Designing a nanobody against an iron-molybdenum cofactor biosynthesis domain protein

The target is a dinitrogenase iron-molybdenum cofactor biosynthesis domain-containing protein from Methanobacteriaceae, or possibly one domain of it. The site spans helices, strands and loops, and mixes acidic side chains with polar, basic and hydrophobic ones.

Target sequence: MKIAVASSDQINTDHFGRARGFAIYQWNGDEVEFIEYMENNINPEEKHQWQEGLNILGDCEVIIASQAGMKAKYGIKKANLKLVEDEGTIEEVLERFIKHEKFMSKL

Starting nanobody: QVQLQESGGGLVQPGGSLRLSCAASGSDFSKYAMGWYRQPPGKQREWVATITTFGGPIYADSVKGRFAISRDNAKNTVYLQMNDLKPEDTAVYYCNARRSREDSWGQGTQVTVSS

All structures and outcomes here are computed from a structural model, so they are plausible but untested. Numbering runs sequentially along each chain, without an antibody scheme. Every substitution is in the nanobody, whose binding loops are CDR1, CDR2 and CDR3, and each mutant is made from and compared with the best design so far.

1. Phe54 in CDR2 rests against target Glu61, and its backbone hydrogen-bonds to target Asn80. What does Phe54 to Leu do? Prediction: The substitution is predicted to improve binding and is kept. Leucine preserves both contacts and also packs against target Asn80, so a smaller, branched side chain may fit these loops better.

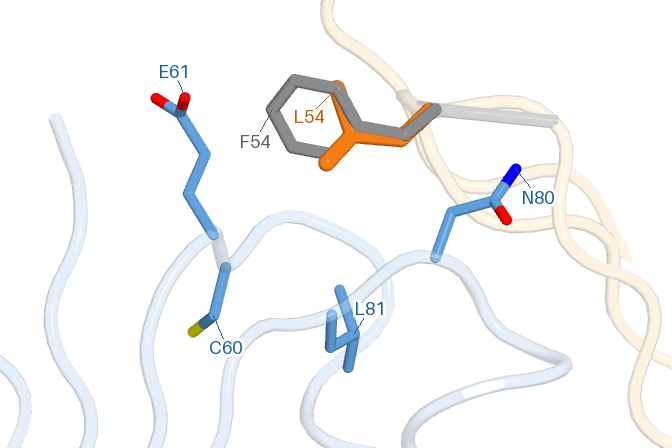
Phe54 to Leu, with the old side chain gray, the new one orange, and target residues including Glu61 and Asn80 blue. Dashes in these pictures mark polar contacts in a single prediction; a bond that most other predictions lack is treated as absent in the text.

2. Arg101 in CDR3 forms a salt bridge with target Glu36. How does Arg101 to Pro fare? Prediction: Binding is predicted to improve, and proline carries forward. The salt bridge goes, as does the contact of binder Leu54 with target Glu61, but proline meets target Ile35. Binder Arg98 now reaches target Met38, and the backbone of binder Ser100 bonds to target Lys2. Proline's rigid ring may hold CDR3 in a shape that suits the strands.

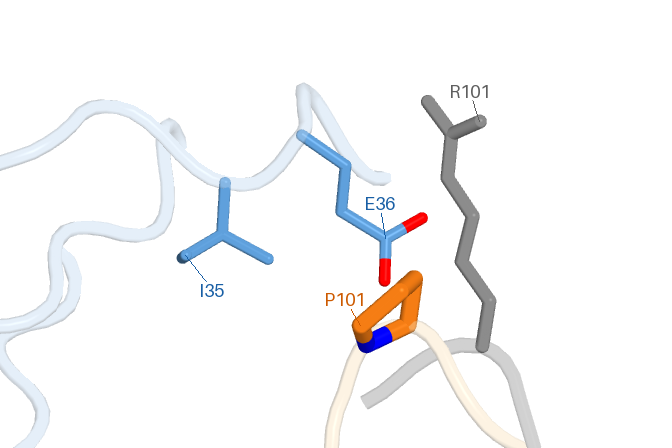
Arg101 to Pro beside target Ile35 and Glu36.

3. Leu54 in CDR2 touches target Asn80 and bonds to it through the backbone. What follows from Leu54 to Glu? Prediction: This is predicted to impair binding, so leucine stays. The contacts with target Asn80 survive, but the new carboxylate lies near target Glu61, and the like charges probably repel.

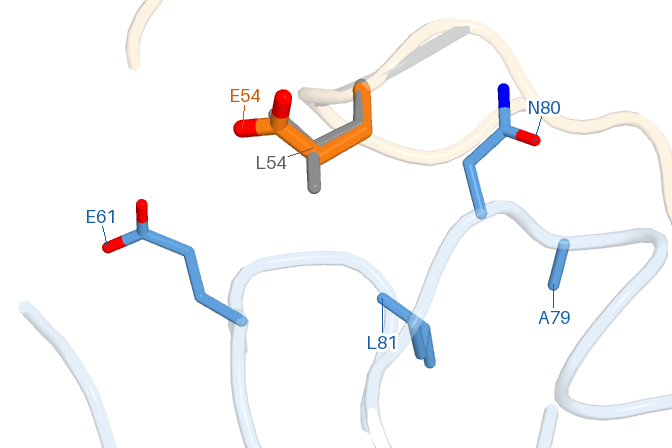
Leu54 to Glu with target Glu61, Ala79, Asn80 and Leu81.

4. Tyr59 in CDR2 only grazes target Gln51. Does Tyr59 to Phe matter? Prediction: Modelled binding is essentially unchanged, and tyrosine stays. Phenylalanine makes the same faint contact, suggesting that the hydroxyl contributes little.

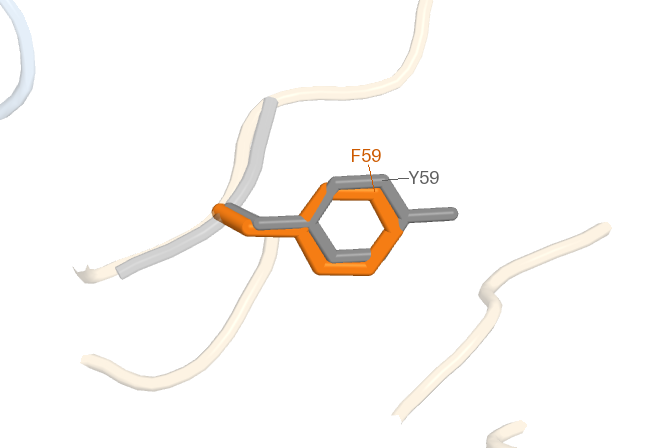
Tyr59 to Phe, with no target residue near enough to draw.

5. Lys31 in CDR1 brushes target Asp59. Thr53 in CDR2 lies against that aspartate and shares a backbone hydrogen bond with target Gly58, while Ser100 in CDR3 bonds to target Lys2, Glu36 and Asp59. What of Lys31 to His, Thr53 to Ser and Ser100 to His together? Prediction: The combination is predicted to improve binding, and all three are kept. His31 remains peripheral, and Ser53 trades its packing for further hydrogen bonding to target Gly58. His100 retains serine's partners, packs against target Ile24, Met38 and Asp59, and adds bonds to target Asp59 and the backbone of target Ile56. Its polar ring plausibly fills space that serine leaves empty, though no mutant isolates its share.

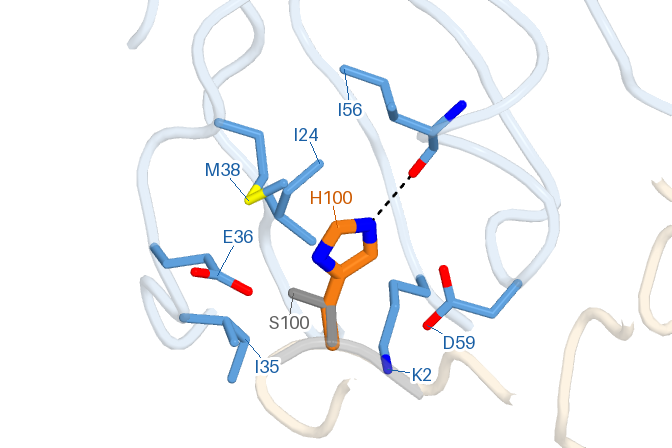
Ser100 to His among target Lys2, Ile24, Glu36, Met38, Ile56 and Asp59.

6. In CDR2, Thr52 sits against target Gly58 and Ala79, bonding to the latter's backbone, and Ile58 contacts target Leu54 and Ala79. Arg98 in CDR3 leans on target Ile56. How do Thr52 to Ile, Ile58 to Phe and Arg98 to Val fare? Prediction: They are predicted to impair binding severely and are dropped. No reliable bound arrangement emerges. A lost hydroxyl and added bulk in CDR2 could contribute, as could the shorter side chain in CDR3.

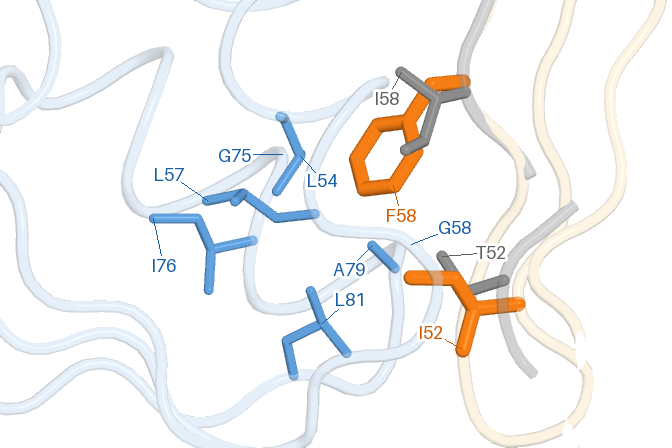
Ile58 to Phe and Thr52 to Ile, overlaid on the earlier pose near target Leu54, Gly58 and Ala79.

7. Gly56 in CDR2 skims target Lys78, Ala79 and Asn80. What does Gly56 to Leu do? Prediction: Binding is predicted to be greatly impaired, and glycine stays. The model cannot place this mutant with confidence. The loop may lack room for a side chain here, or need backbone angles that glycine adopts most easily.

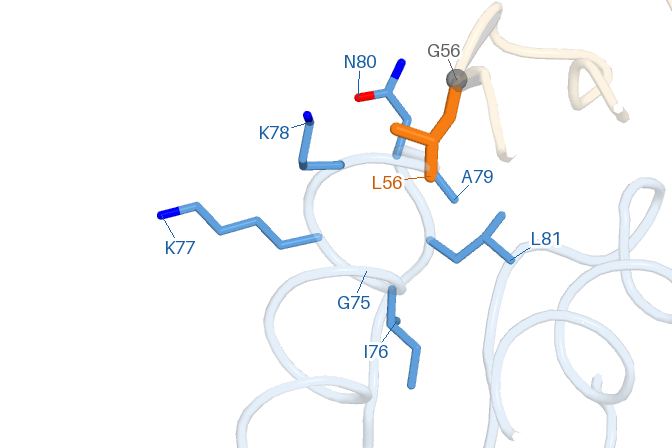
Gly56 to Leu, overlaid on the earlier pose near target Lys78, Ala79 and Asn80.

8. Binder Leu54 now contacts target Glu61 and Asn80, binder Ile58 meets target Leu54 and Ala79, and Arg99 in CDR3 lies near the similarly charged target Lys2. What follows from Leu54 to Asn, Ile58 to Asp and Arg99 to Lys? Prediction: The set is predicted to impair binding sharply and is discarded. Its contacts are uncertain. Putting aspartate against a hydrophobic patch is a likely cost, but the effects cannot be separated.

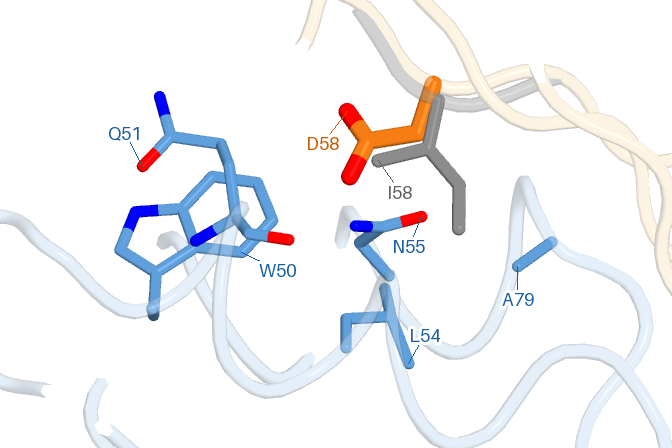
Ile58 to Asp, overlaid on the earlier pose near target Gln51, Leu54 and Ala79.

9. Ile58 in CDR2 covers target Leu54 and Ala79. What about Ile58 to Val? Prediction: Expected binding stays about level, and isoleucine is retained. Valine keeps target Leu54 and touches target Gln51 in place of Ala79, while binder Thr50 and Arg98 gain contacts with target Asn55. A slightly smaller hydrophobic residue seems sufficient.

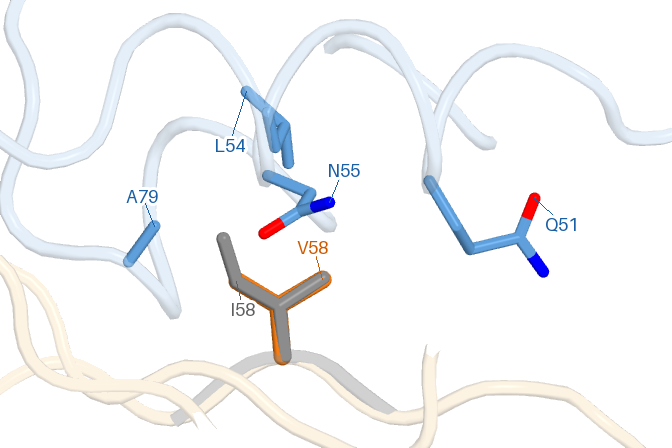
Ile58 to Val with target Gln51, Leu54, Asn55 and Ala79.

10. Ser53 in CDR2 bonds to the backbone of target Gly58 through both its backbone and its hydroxyl. How does Ser53 to Asn compare? Prediction: Little change in binding is predicted, so serine stays. Asparagine keeps the backbone pairing, lies against target Asp59 and bonds to target Glu61, perhaps offsetting the lost hydroxyl bond.

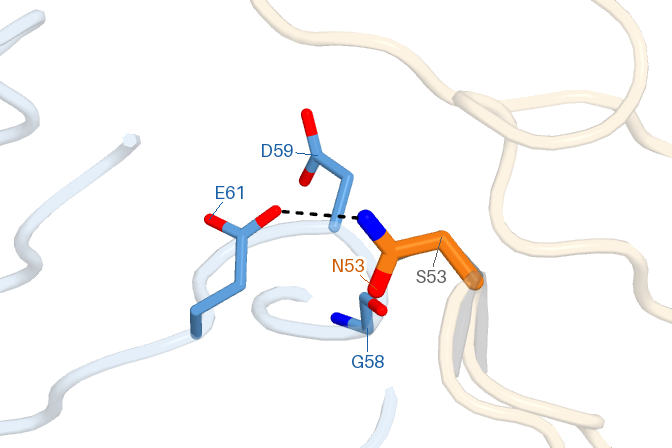
Ser53 to Asn beside target Gly58, Asp59 and Glu61.

11. Thr52 in CDR2 nestles against target Gly58 and Ala79 and bonds to the alanine's backbone. What does Thr52 to Lys do? Prediction: It is predicted to impair binding greatly and is not kept. Lysine reaches the backbone of target Cys60, but threonine's contacts vanish, along with the bonds from binder Ser53 to target Gly58. Despite new contacts elsewhere, the long side chain probably unseats this part of CDR2.

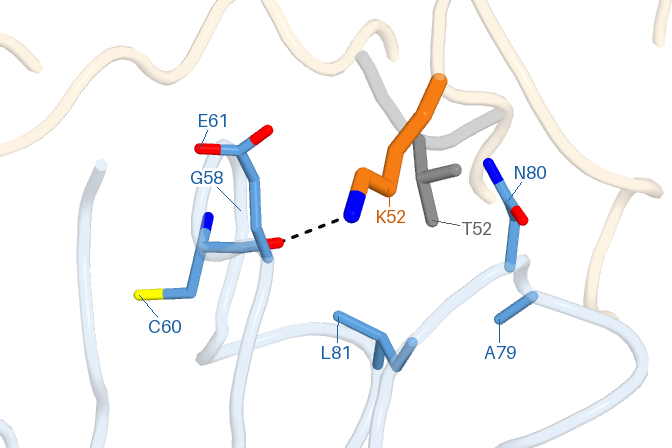
Thr52 to Lys among target Gly58, Cys60, Glu61 and Ala79.

12. Pro101 in CDR3 touches target Ile35. What results from Pro101 to Phe? Prediction: A large impairment of binding is predicted, and proline stays. Phenylalanine packs against target Ile24, Glu36 and Met38, while binder His100 loses its packing with target Ile24 and Met38 and its backbone bond to target Lys2. The new ring appears to displace its neighbor.

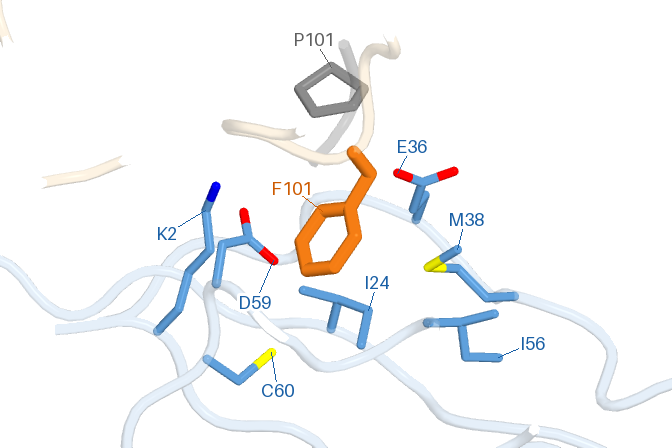
Pro101 to Phe with target Lys2, Ile24, Glu36 and Met38.

13. In CDR2, Ser53 bonds to target Gly58, Leu54 contacts target Glu61 and Asn80, and Tyr59 grazes target Gln51. What of Ser53 to Gly, Leu54 to Phe and Tyr59 to Val? Prediction: Together they are predicted to impair binding heavily, and none is kept. There is no dependable complex to inspect. Phenylalanine reverses an earlier gain and glycine may loosen the loop, but the cause is unresolved.

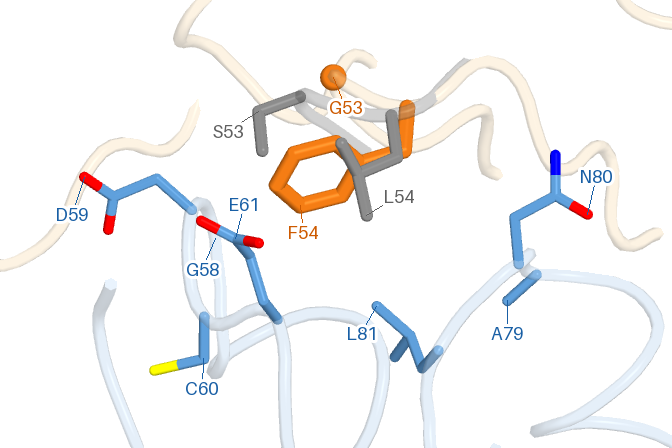
Leu54 to Phe and Ser53 to Gly near target Gly58, Asp59, Glu61 and Asn80.

14. In the same loop, Leu54 rests on target Glu61 and Asn80, Gly56 skirts target Lys78 through Asn80, and Tyr59 brushes target Gln51. How do Leu54 to Gly, Gly56 to Asp and Tyr59 to Phe fare? Prediction: Binding is predicted to be severely impaired, and the mutant, which finds no convincing position, is dropped. Tyr59 to Phe is neutral alone, so the other substitutions are likelier causes, perhaps through lost packing and an altered turn.

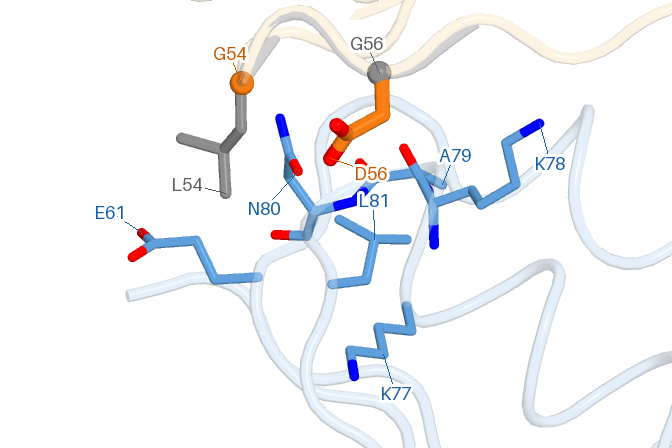
Leu54 to Gly and Gly56 to Asp, overlaid on the earlier pose near target Glu61, Lys78 and Asn80.

15. His31 lightly touches target Asp59, Gly56 borders target Lys78 through Asn80, and Pro101 meets target Ile35. What follows from His31 to Lys, Gly56 to Arg and Pro101 to Asn? Prediction: These substitutions are predicted to impair binding greatly and are set aside. The placement is too uncertain to give contacts. Crowding in CDR2 and lost rigidity in CDR3 would both fit earlier mutants.

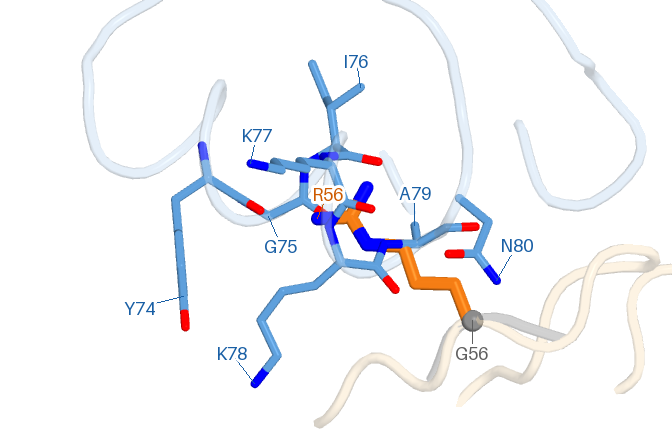
Gly56 to Arg, overlaid on the earlier pose near target Lys77, Lys78, Ala79 and Asn80.

16. Arg98 in CDR3 lies against target Ile56. What does Arg98 to Val do alone? Prediction: It is predicted to impair binding sharply, leaving no trustworthy complex, so arginine stays. Valine may be too short to reach the target, or may reshape the base of CDR3. This substitution could by itself account for mutant 6, leaving the effects of its companions unknown.

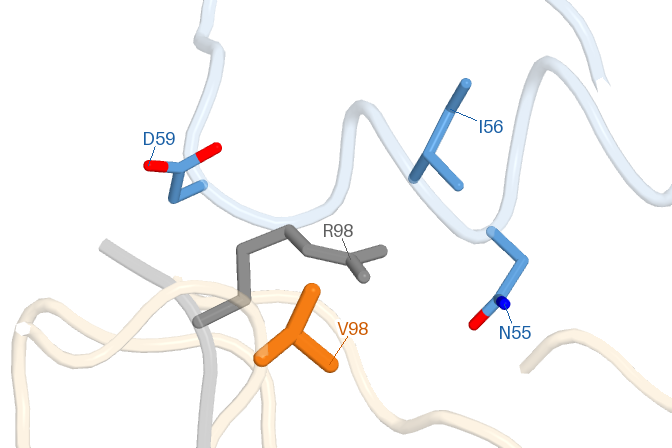
Arg98 to Val with target Asn55, Ile56 and Asp59.

17. Gly55 in CDR2 makes only glancing contact with target Asn80. What about Gly55 to Asn? Prediction: Binding is predicted to be strongly impaired, and glycine is retained. The mutant has no reliable placement, so contacts offer no explanation. The turn may depend on glycine's flexibility.

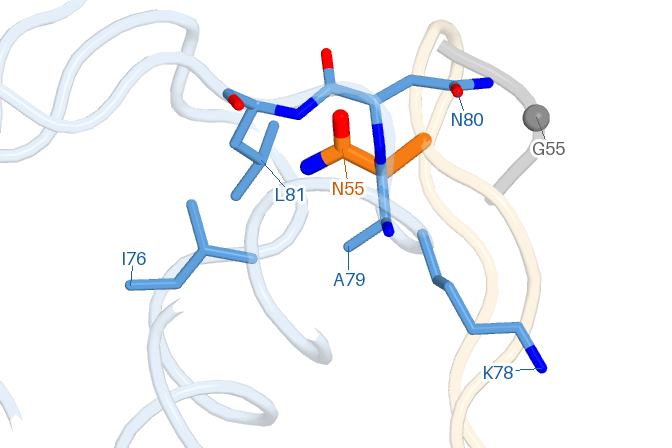
Gly55 to Asn, overlaid on the earlier pose near target Lys78, Ala79 and Asn80.

The best design overall is mutant 5, carrying Lys31 to His, Thr53 to Ser, Phe54 to Leu, Ser100 to His and Arg101 to Pro. Its interface is confidently modelled, and it is predicted to bind far better than the starting nanobody.

Final sequence: QVQLQESGGGLVQPGGSLRLSCAASGSDFSHYAMGWYRQPPGKQREWVATITSLGGPIYADSVKGRFAISRDNAKNTVYLQMNDLKPEDTAVYYCNARRHPEDSWGQGTQVTVSS

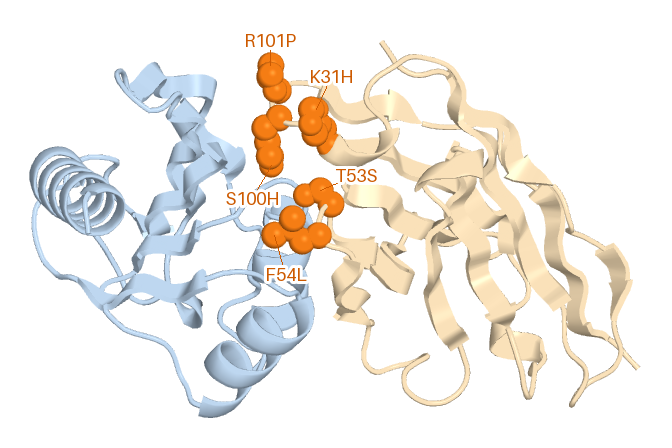
The final complex, with the target pale blue, the nanobody pale orange, and side chains that differ from the start as orange spheres.

The predictions favor a CDR2 that lies close against target Gly58 and Ala79. On the binder, that means compact Thr52, serine or asparagine at 53 with its backbone pairing intact, leucine at 54, glycines at 55 and 56, and isoleucine or valine at 58. In CDR3 they favor Arg98 against target Ile56, Pro101 beside target Ile35, and probably His100, which combines packing with hydrogen bonds to the target's acidic residues. Framework Tyr37, Trp47 and Thr50 at the start of CDR2 bond to target Asn55 in both the starting and final models, though no mutant tests them.

The predictions disfavor an acidic side chain near target Glu61, a long one at binder position 52, valine at 98, and a bulky ring at 101 that competes with His100. They also argue against replacing either CDR2 glycine, since a residue with very little target contact may still set the shape of the loop that binds.